# Reading a nanobody interface with cytidine deaminase

The target is a bacterial cytidine deaminase, an enzyme that converts cytidine to uridine. The site combines a helical face with a neighbouring strand, and the binder is a 118-residue nanobody.

Target sequence: MSLDELKAAAVAMLDRAYCPYSHFPVGAAVECTDGTVFTGCNIENAVYPVGTCAERTAMGKAISEGHRDFVRIVIAGRSEDYCYPCGMCRQFMKEFAPEMQVICLNGKGEAKELTLRELLPYGFDSTFLPGEQ

Starting binder sequence: QVQLVESGGGLVQAGGSLRLSCAASGSTDLINLMGWYRQAPGKQRDFLAVITKSGTTIYADSVKGRFTISRDNAKNTAYLQMNSLKVEDTAVYYCAAMILEPPVRKYWGQGTQVTVSS

The two are predicted to dock like this:
């Protein structure tokens, strides 16, 4: 799947977002190492911490279908600035794909291409847990 | 299942215009994206344009400003308006449709030949 196709898939998911509280739809498309693609949208809750972001929705589908190896993710929003993942989503992505390319779109469809390392420098991982080697 | 049929290809002089159509049938309610691609002899199939159900479009840089994708959801049909055609645009043009249900699935048409003469 080309980058332009991934962008379109992420943008299409904006129409499916459940965001009655923020009115801030987000869409995501994640590509696995075998080329398989999964999409997601944000799902808000009146208790905001209960909500699920577009990135976790897309990756959650992939993991539930047996795909845990990811190469890149496109994140789309409608705001003027690029749609960066929140800190919780950056930590979630690091668990599975510390080298992931993260492509953030703005409302004009312009892309900012980042790495997860750039987005979460010095991130916590299992190497800090007792018993890990 | 989704079936796609392209039409509108043919021979045109450089500088001319063509309008391609792609009619979808089958499980058309599931289609999220419709797009156009092309393949010149001996080359890989290249992305040109894609349109969402809500009308959002993305174009390849090589055709931006010359090609316009549009879509009639009631007819389940996508269109590619190609202007200012060049000899380099000679290719087989393919329609594609994507269903974004997990995982994403893509369906192809059989293609229509576009030949641009100098």
């Amino acid at each position: 799947m080309s980058l332009d196709e991934l962008k379109a898939a992420a943008v299409a998911m904006l129409d499916r977002a459940y965001c009655p509280y923020s009115h801030f739809p987000v869409g995501a498309a994640v590509e696995c190492t075998d080329g398989t693609v999964f999409t997601g949208c944000n799902i808000e809750n009146a208790v905001y911490p209960v909500g699920t972001c577009a990135e976790r929705t897309a990756m959650g589908k992939a993991i539930s279908e047996g795909h845990r190896d990811f190469v890149r993710i496109v994140i789309a929003g409608r705001s003027e600035d690029y749609c960066y993942p929140c800190g919780m989503c950056r930590q979630f992505m690091k668990e599975f794909a510390p080298e992931m390319q993260v492509i953030c779109l703005n409302g004009k469809g312009e892309a900012k291409e980042l790495t997860l390392r750039e987005l979460l420098p010095y991130g916590f991982d299992s190497t800090f847990l007792p018993g890990e080697q | 299942q989704v079936q796609l049929v392209e039409s509108g290809g043919g021979l045109v002089q450089a500088g001319g215009s063509l309008r391609l159509s792609c009619a979808a049938s089958g499980s058309t309610d599931l289609i999220n994206l419709m797009g156009w691609y092309r393949q010149a002899p001996g080359k890989q199939r290249d992305f040109l344009a894609v349109i969402t159900k809500s009308g959002t479009t993305i174009y390849a840089d090589s055709v931006k400003g010359r090609f316009t994708i549009s879509r009639d959801n009631a007819k389940n049909t996508a269109y590619l308006q190609m202007n200012s055609l060049k000899v380099e645009d000679t290719a087989v043009y393919y329609c594609a449709a994507m269903i974004l249900e997990p995982p994403v699935r893509k369906y192809w048409g059989q293609g229509t030949q576009v030949t641009v003469s100098s």

All structures and outcomes here come from computation, not laboratory measurement. Numbering runs sequentially along each chain and follows no antibody scheme.

On the target helix, Ala8, Ala9, Val11, Ala12 and Met13 form a nonpolar patch, with Asp4, Glu5 and Lys7 toward one end and Asp15 and Arg16 at the other. The strand contributes Thr36 to Thr39. The binder meets this surface with its three variable loops, CDR1 to CDR3, and part of its framework. Each trial makes replacements in the incumbent, the best design so far, and is judged against it.

## The helical face and its charged borders

Trial 1. Binder Ser54 hydrogen-bonds to target Asp15, while binder Leu100 rests on target Ala9 and makes a backbone hydrogen bond to Thr39. Does combining Ser54→Arg with Leu100→Tyr favour or disfavour binding?

Prediction: It does neither, and the starting design remains the incumbent. Arg54 forms a salt bridge with target Asp15 and Tyr100 reaches target Ala12, Met13 and Thr39, but binder Glu101 loses its salt bridge to target Arg16. Gains and losses may cancel.

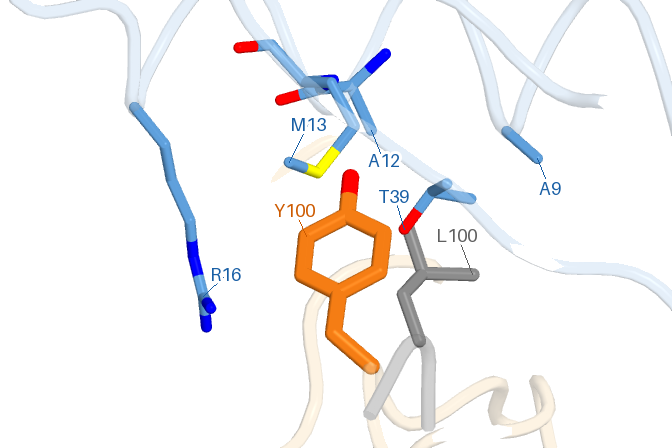
Leu100→Tyr is shown with the old side chain in gray, the new one in orange, and target Ala9, Ala12, Met13, Arg16 and Thr39 in blue. These views use one predicted model apiece and draw its polar contacts as dashes; some don't hold up in repeat predictions, and the text doesn't count them.

Trial 2. Binder Ile58, in CDR2, lies against target Asp4, Lys7 and Ala8. Would Ile58→Leu be worth keeping for binding?

Prediction: Not especially; computed binding barely changes, so Ile58 stays. Leucine still touches target Lys7 and Ala8, which suggests that the lost Asp4 contact contributes little.

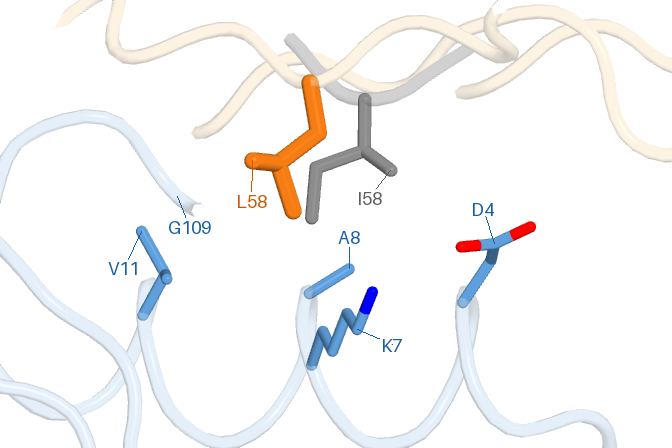
Ile58→Leu is shown beside target Asp4, Lys7, Ala8 and Val11.

Trial 3. Binder Leu100, in CDR3, contacts target Ala9 and Thr39. How does Leu100→Lys alter the interaction?

Prediction: The modelled interaction is diminished, and Leu100 stays. Lysine lies against target Arg16, which loses its salt bridge to binder Glu101. Trading a nonpolar contact for two adjacent positive charges is the likely cost.

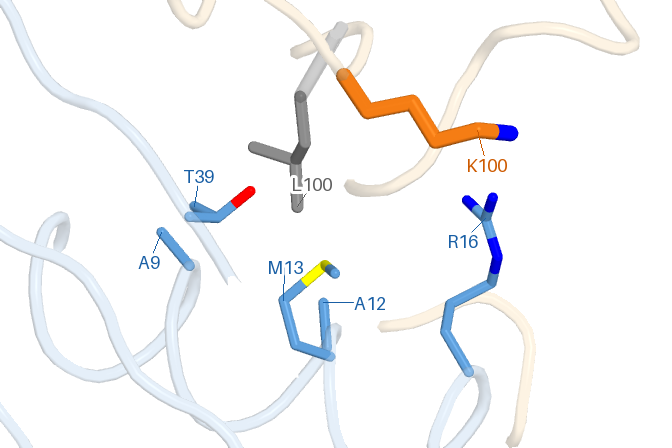
Leu100→Lys is shown with target Ala9, Met13, Arg16 and Thr39.

Trial 4. Binder Met98, also in CDR3, nestles against target Met1 and Glu5. Is the Met98→Gln variant worse at binding than the incumbent?

Prediction: Yes, it is expected to be worse and is set aside. Glutamine only grazes those two residues. Although similar in length to methionine, it ends in a polar amide that probably packs less well here.

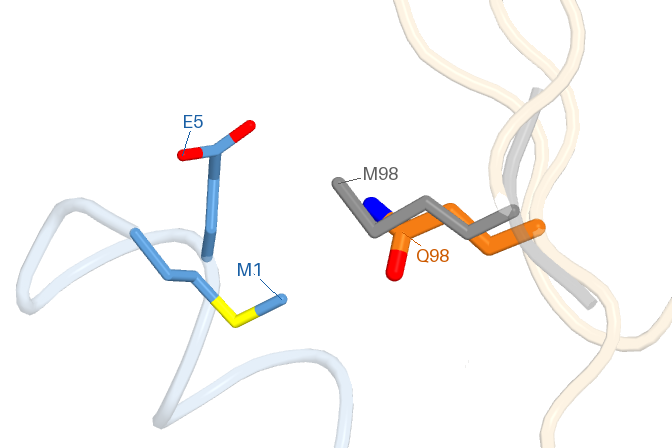
Met98→Gln is shown next to target Met1 and Glu5.

Trial 5. Binder Leu33, in CDR1, covers target Ala8 and Ala9, and binder Ile58 meets target Asp4, Lys7 and Ala8. Would Leu33→His with Ile58→Arg be likely to compromise the binder's hold?

Prediction: Yes, the predicted hold is far weaker, and neither replacement is kept. No reliable bound arrangement emerges. Polar side chains may suit the alanine patch poorly, but the blame cannot be assigned to either one.

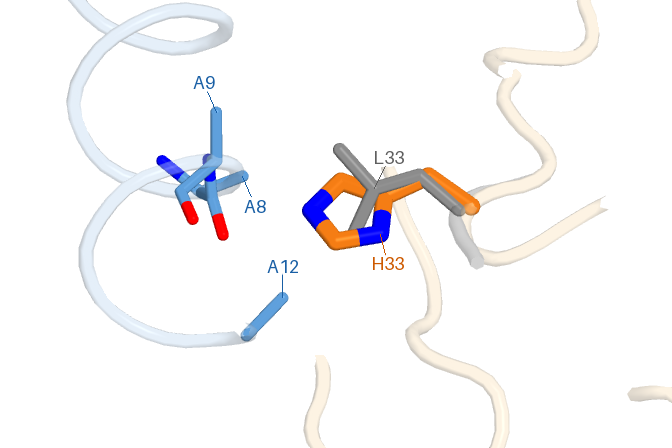
Leu33→His is shown with target Ala8, Ala9 and Ala12.

Trial 6. Binder Ser54 hydrogen-bonds to target Asp15, and binder Met98 touches target Met1 and Glu5. Does Ser54→Asn with Met98→Arg favour or disfavour binding?

Prediction: It strongly disfavours computed binding, and the incumbent stands. The binder's placement becomes uncertain. Losing methionine's packing would be consistent with trial 4, although Asn54 may also contribute.

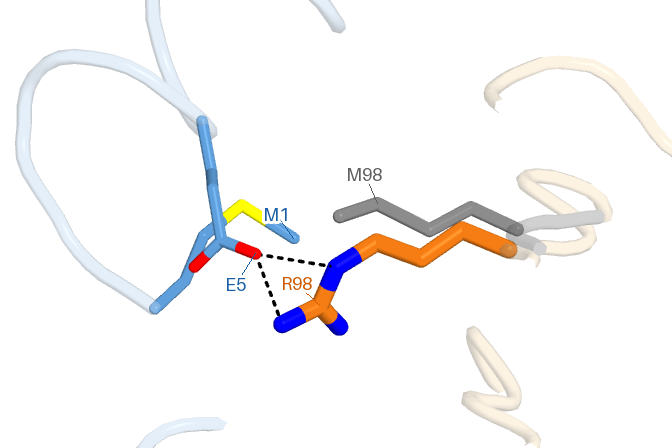
Met98→Arg is shown beside target Met1 and Glu5.

## Around the alanine patch

Trial 7. Binder Leu33 sits on target Ala8 and Ala9, and binder Thr52, in CDR2, on target Ala12. Would Leu33→Ile with Thr52→Asp be worth keeping?

Prediction: Yes, predicted binding improves, and both replacements enter the incumbent. Ile33 covers target Ala12 as well as Ala8 and Ala9, whereas Asp52 only brushes target Val11 and Ala12. Binder Glu101 loses its salt bridge to target Arg16. Isoleucine branches closer to the backbone and may fit the alanines differently, but this trial cannot show which replacement brings the gain.

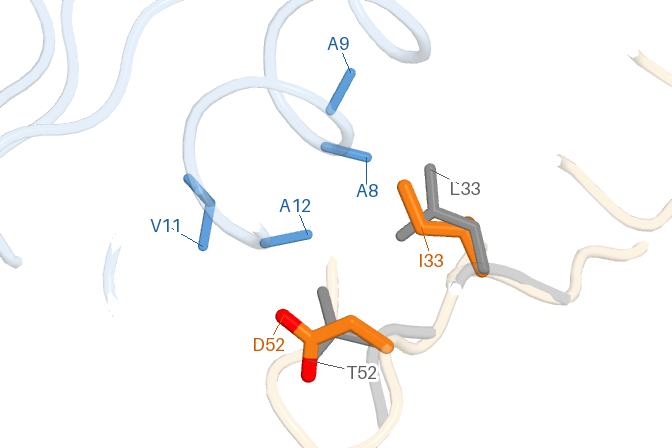
Leu33→Ile and Thr52→Asp are shown with target Ala8, Ala9, Val11 and Ala12.

Trial 8. In this incumbent, binder Leu100 rests on target Ala9. How does Leu100→Tyr alone alter the interaction?

Prediction: The computed interaction is diminished, so leucine stays. Tyrosine spreads over target Ala9, Ala12, Met13 and Thr39, while binder Pro102 loses contact with target Lys61. The broader contact does not explain the decline; one possibility is that the hydroxyl is partly buried without a hydrogen-bond partner.

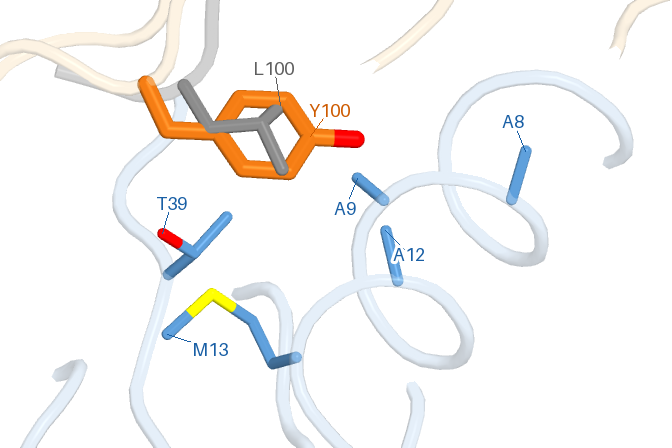
Leu100→Tyr is shown among target Ala9, Ala12, Met13 and Thr39.

Trial 9. Binder Ile33 covers target Ala8, Ala9 and Ala12. Is the Ile33→Lys variant worse at binding than the incumbent?

Prediction: Yes, it is predicted to be far worse and is dropped. It has no dependable position on the target. Alanine methyl groups offer nothing to offset a buried charge, which probably makes lysine costly here.

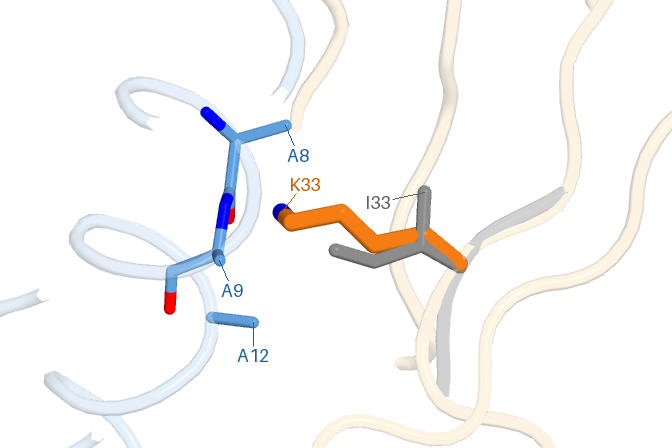
Ile33→Lys is shown laid onto the incumbent's pose, beside target Ala8, Ala9 and Ala12.

Trial 10. Binder Asp52 makes only glancing contact with target Val11 and Ala12. Would Asp52→Phe be likely to compromise the hold?

Prediction: Yes, the modelled hold is severely compromised, and Asp52 stays. The complex cannot be modelled with confidence. A lightly touching residue need not have spare room around it, and the ring may simply be too large.

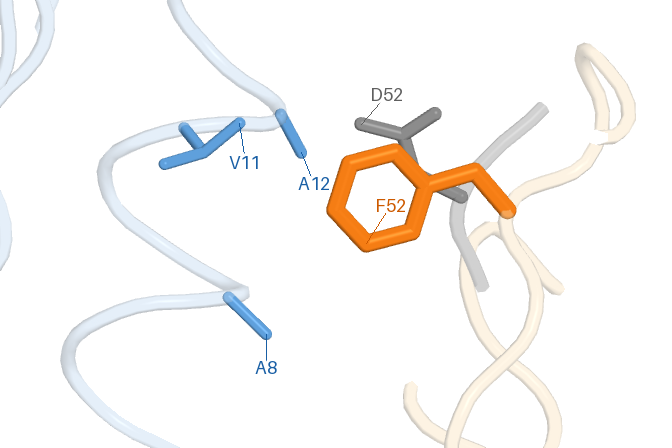
Asp52→Phe is shown near target Ala8, Val11 and Ala12.

Trial 11. Binder Leu100 still lies against target Ala9. Does Leu100→Phe favour or disfavour binding?

Prediction: It favours computed binding, and Phe100 joins the incumbent. The ring spans target Ala9, Ala12, Met13 and Thr39. The gain comes even though binder Pro102 leaves target Lys61 and binder Lys53 now lies near the like charge of target Arg16. Tyrosine reaches the same residues in trial 8, so the likely advantage is covering this largely nonpolar surface without a hydroxyl to accommodate.

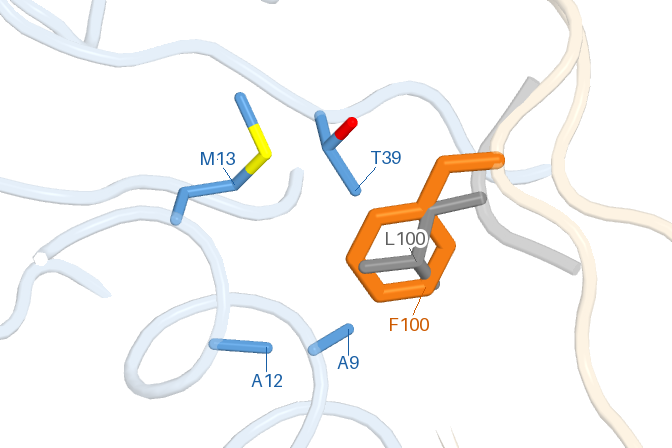
Leu100→Phe is shown with target Ala9, Ala12, Met13 and Thr39.

## The strand and the adjoining helix

Trial 12. Binder Asn32, in CDR1, hydrogen-bonds to target Arg16, and binder Pro103, in CDR3, lies on target Thr36 and Phe38. Would Asn32→Ser with Pro103→Ile be worth keeping?

Prediction: Not especially; expected binding barely changes, and neither is adopted. Serine preserves the hydrogen bond and isoleucine the strand contacts, so each appears to do its predecessor's job. Binder Lys53 is no longer close to target Arg16, and binder Pro102 loses target Phe38.

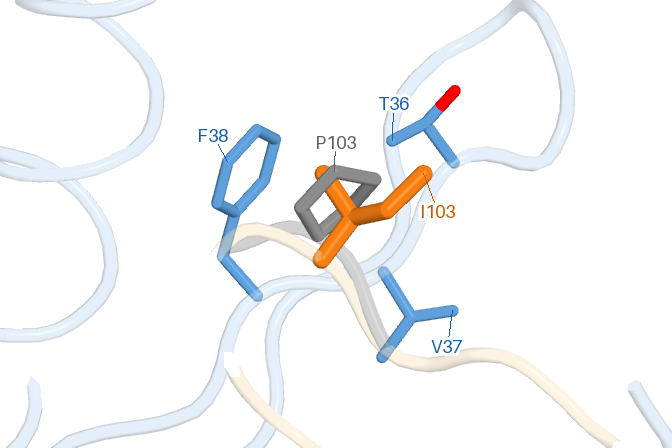
Pro103→Ile is shown beside target Thr36, Val37 and Phe38.

Trial 13. Binder Asp52 now rests on target Ala12, and binder Phe100 on target Ala9, Ala12, Met13 and Thr39. How does Asp52→Glu with Phe100→Tyr alter the interaction?

Prediction: The modelled interaction is greatly diminished, and the incumbent stands. There is no trustworthy bound geometry to inspect. Trials 8 and 11 cast suspicion on the hydroxyl, but the longer acid at position 52 may share responsibility.

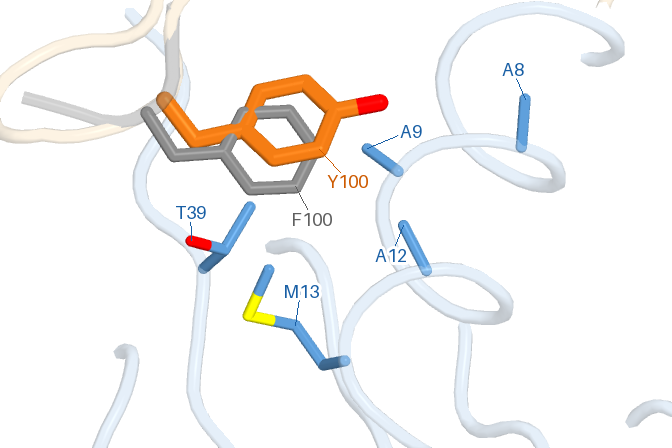
Phe100→Tyr is shown among target Ala9, Ala12, Met13 and Thr39.

Trial 14. Binder Phe100 bridges target Ala9, Ala12 and Met13 on the helix and Thr39 on the strand. Is the Phe100→Lys variant worse at binding than the incumbent?

Prediction: Yes, its computed binding is far worse, so Phe100 stays. The variant cannot be placed reliably. It probably suffers from losing the ring's packing and, as in trial 3, from bringing positive charge near target Arg16.

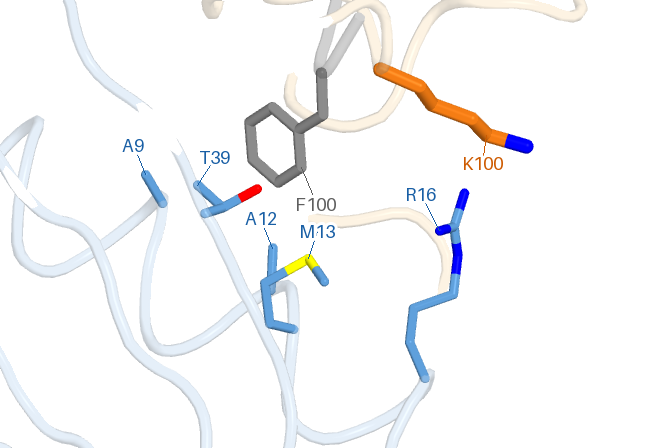
Phe100→Lys is shown with target Ala12, Met13, Arg16 and Thr39.

Trial 15. Binder Asp52 touches target Ala12, and binder Pro103 touches target Thr36 and Phe38. Would Asp52→Glu with Pro103→Ala be likely to compromise the hold?

Prediction: Yes, the predicted hold weakens greatly, and both are discarded. Glu52 keeps the Ala12 contact but brings its negative charge near target Asp15, while Ala103 keeps target Phe38 and loses Thr36. Binder Pro102 gains target Glu65, and binder Lys53 no longer sits near target Arg16. Repulsion, reduced packing or both could account for the decline.

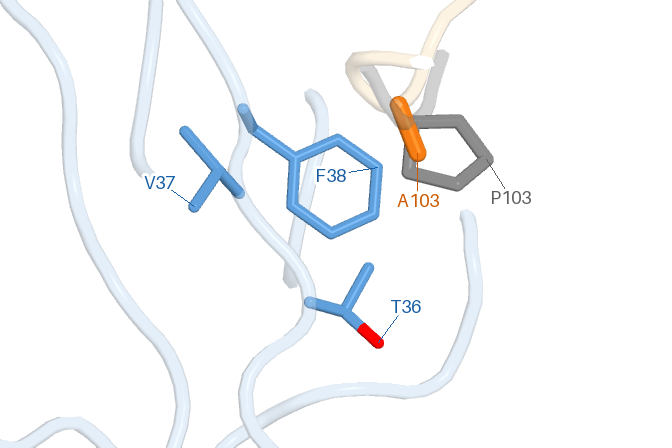
Pro103→Ala is shown next to target Thr36, Val37 and Phe38.

## CDR1 and CDR2 beside the helix

Trial 16. Binder Ile33 contacts target Ala8, Ala9 and Ala12. Does the reversal Ile33→Leu favour or disfavour binding?

Prediction: It is expected to do neither, and Ile33 stays. Leucine gives up target Ala12, while binder Val50 gains contact with target Ala8, perhaps compensating. This hints that Asp52 matters to the gain in trial 7, although Phe100 is now present and the aspartate's contacts offer no clear reason.

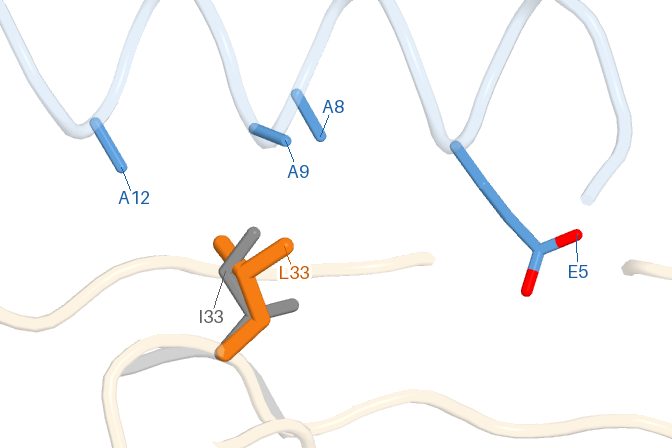
Ile33→Leu is shown with target Glu5, Ala8, Ala9 and Ala12.

Trial 17. Binder Thr57, in CDR2, has no consistent contact with the target. Would Thr57→Ala be worth keeping?

Prediction: Not especially; modelled binding barely changes, and Thr57 stays. Alanine makes no lasting contact either. Binder Ser54 loses its hydrogen bond to target Asp15, suggesting that this bond counts for little.

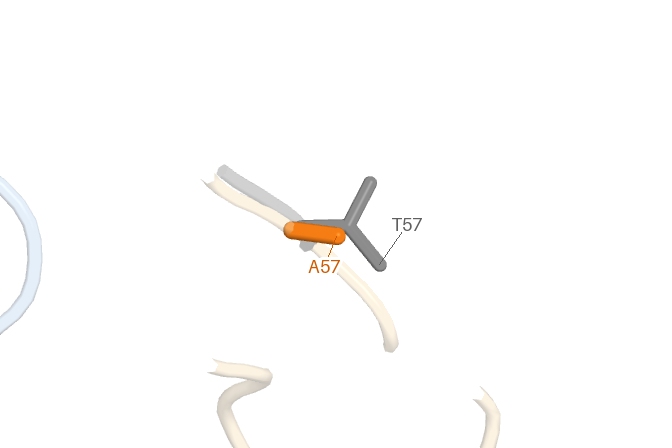
Thr57→Ala is shown with no target residue near enough to draw.

## The whole interface

The best design overall comes from trial 11 and carries Leu33→Ile, Thr52→Asp and Leu100→Phe. It is predicted to bind far better than the starting design, and its interface is modelled with confidence.

Final binder sequence: QVQLVESGGGLVQAGGSLRLSCAASGSTDLINIMGWYRQAPGKQRDFLAVIDKSGTTIYADSVKGRFTISRDNAKNTAYLQMNSLKVEDTAVYYCAAMIFEPPVRKYWGQGTQVTVSS

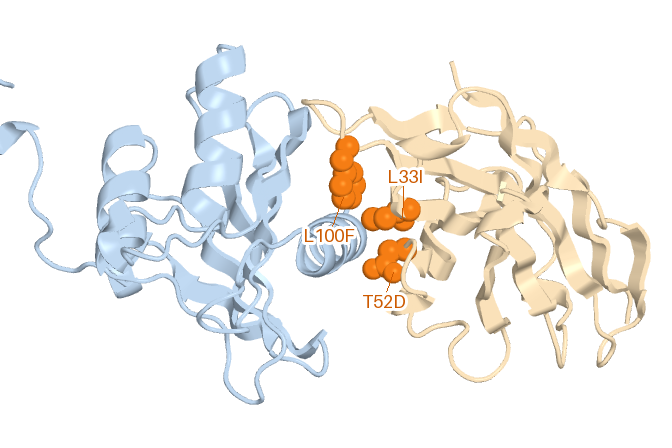
The final complex is shown with the target in pale blue, the binder in pale orange, and the side chains that differ from the start as orange spheres.

The predictions favour nonpolar cover for the target's alanine patch. At binder position 100, phenylalanine does best of the residues tried, while isoleucine and leucine serve comparably at 33 and 58. Methionine is preferred at binder position 98, against target Met1 and Glu5. Position 52 seems to need a short side chain such as aspartate, since every variant with glutamate or phenylalanine there fares far worse, though glutamate is never tested alone.

Around this core, binder Tyr37 and Lys106 engage target Glu5 through a hydrogen bond and a salt bridge, and binder Val104 pairs backbones with target Val37; no trial tests these positions. Binder position 103 appears to accept proline or isoleucine against target Thr36 and Phe38, and position 32 accepts asparagine or serine as a partner for target Arg16.

The predictions disfavour lysine at binder positions 33 and 100, tyrosine in place of phenylalanine at 100, polar replacements at 98 and extra bulk at 52. Overall, they favour close nonpolar packing on the middle of the target helix, with polar partners at its charged ends.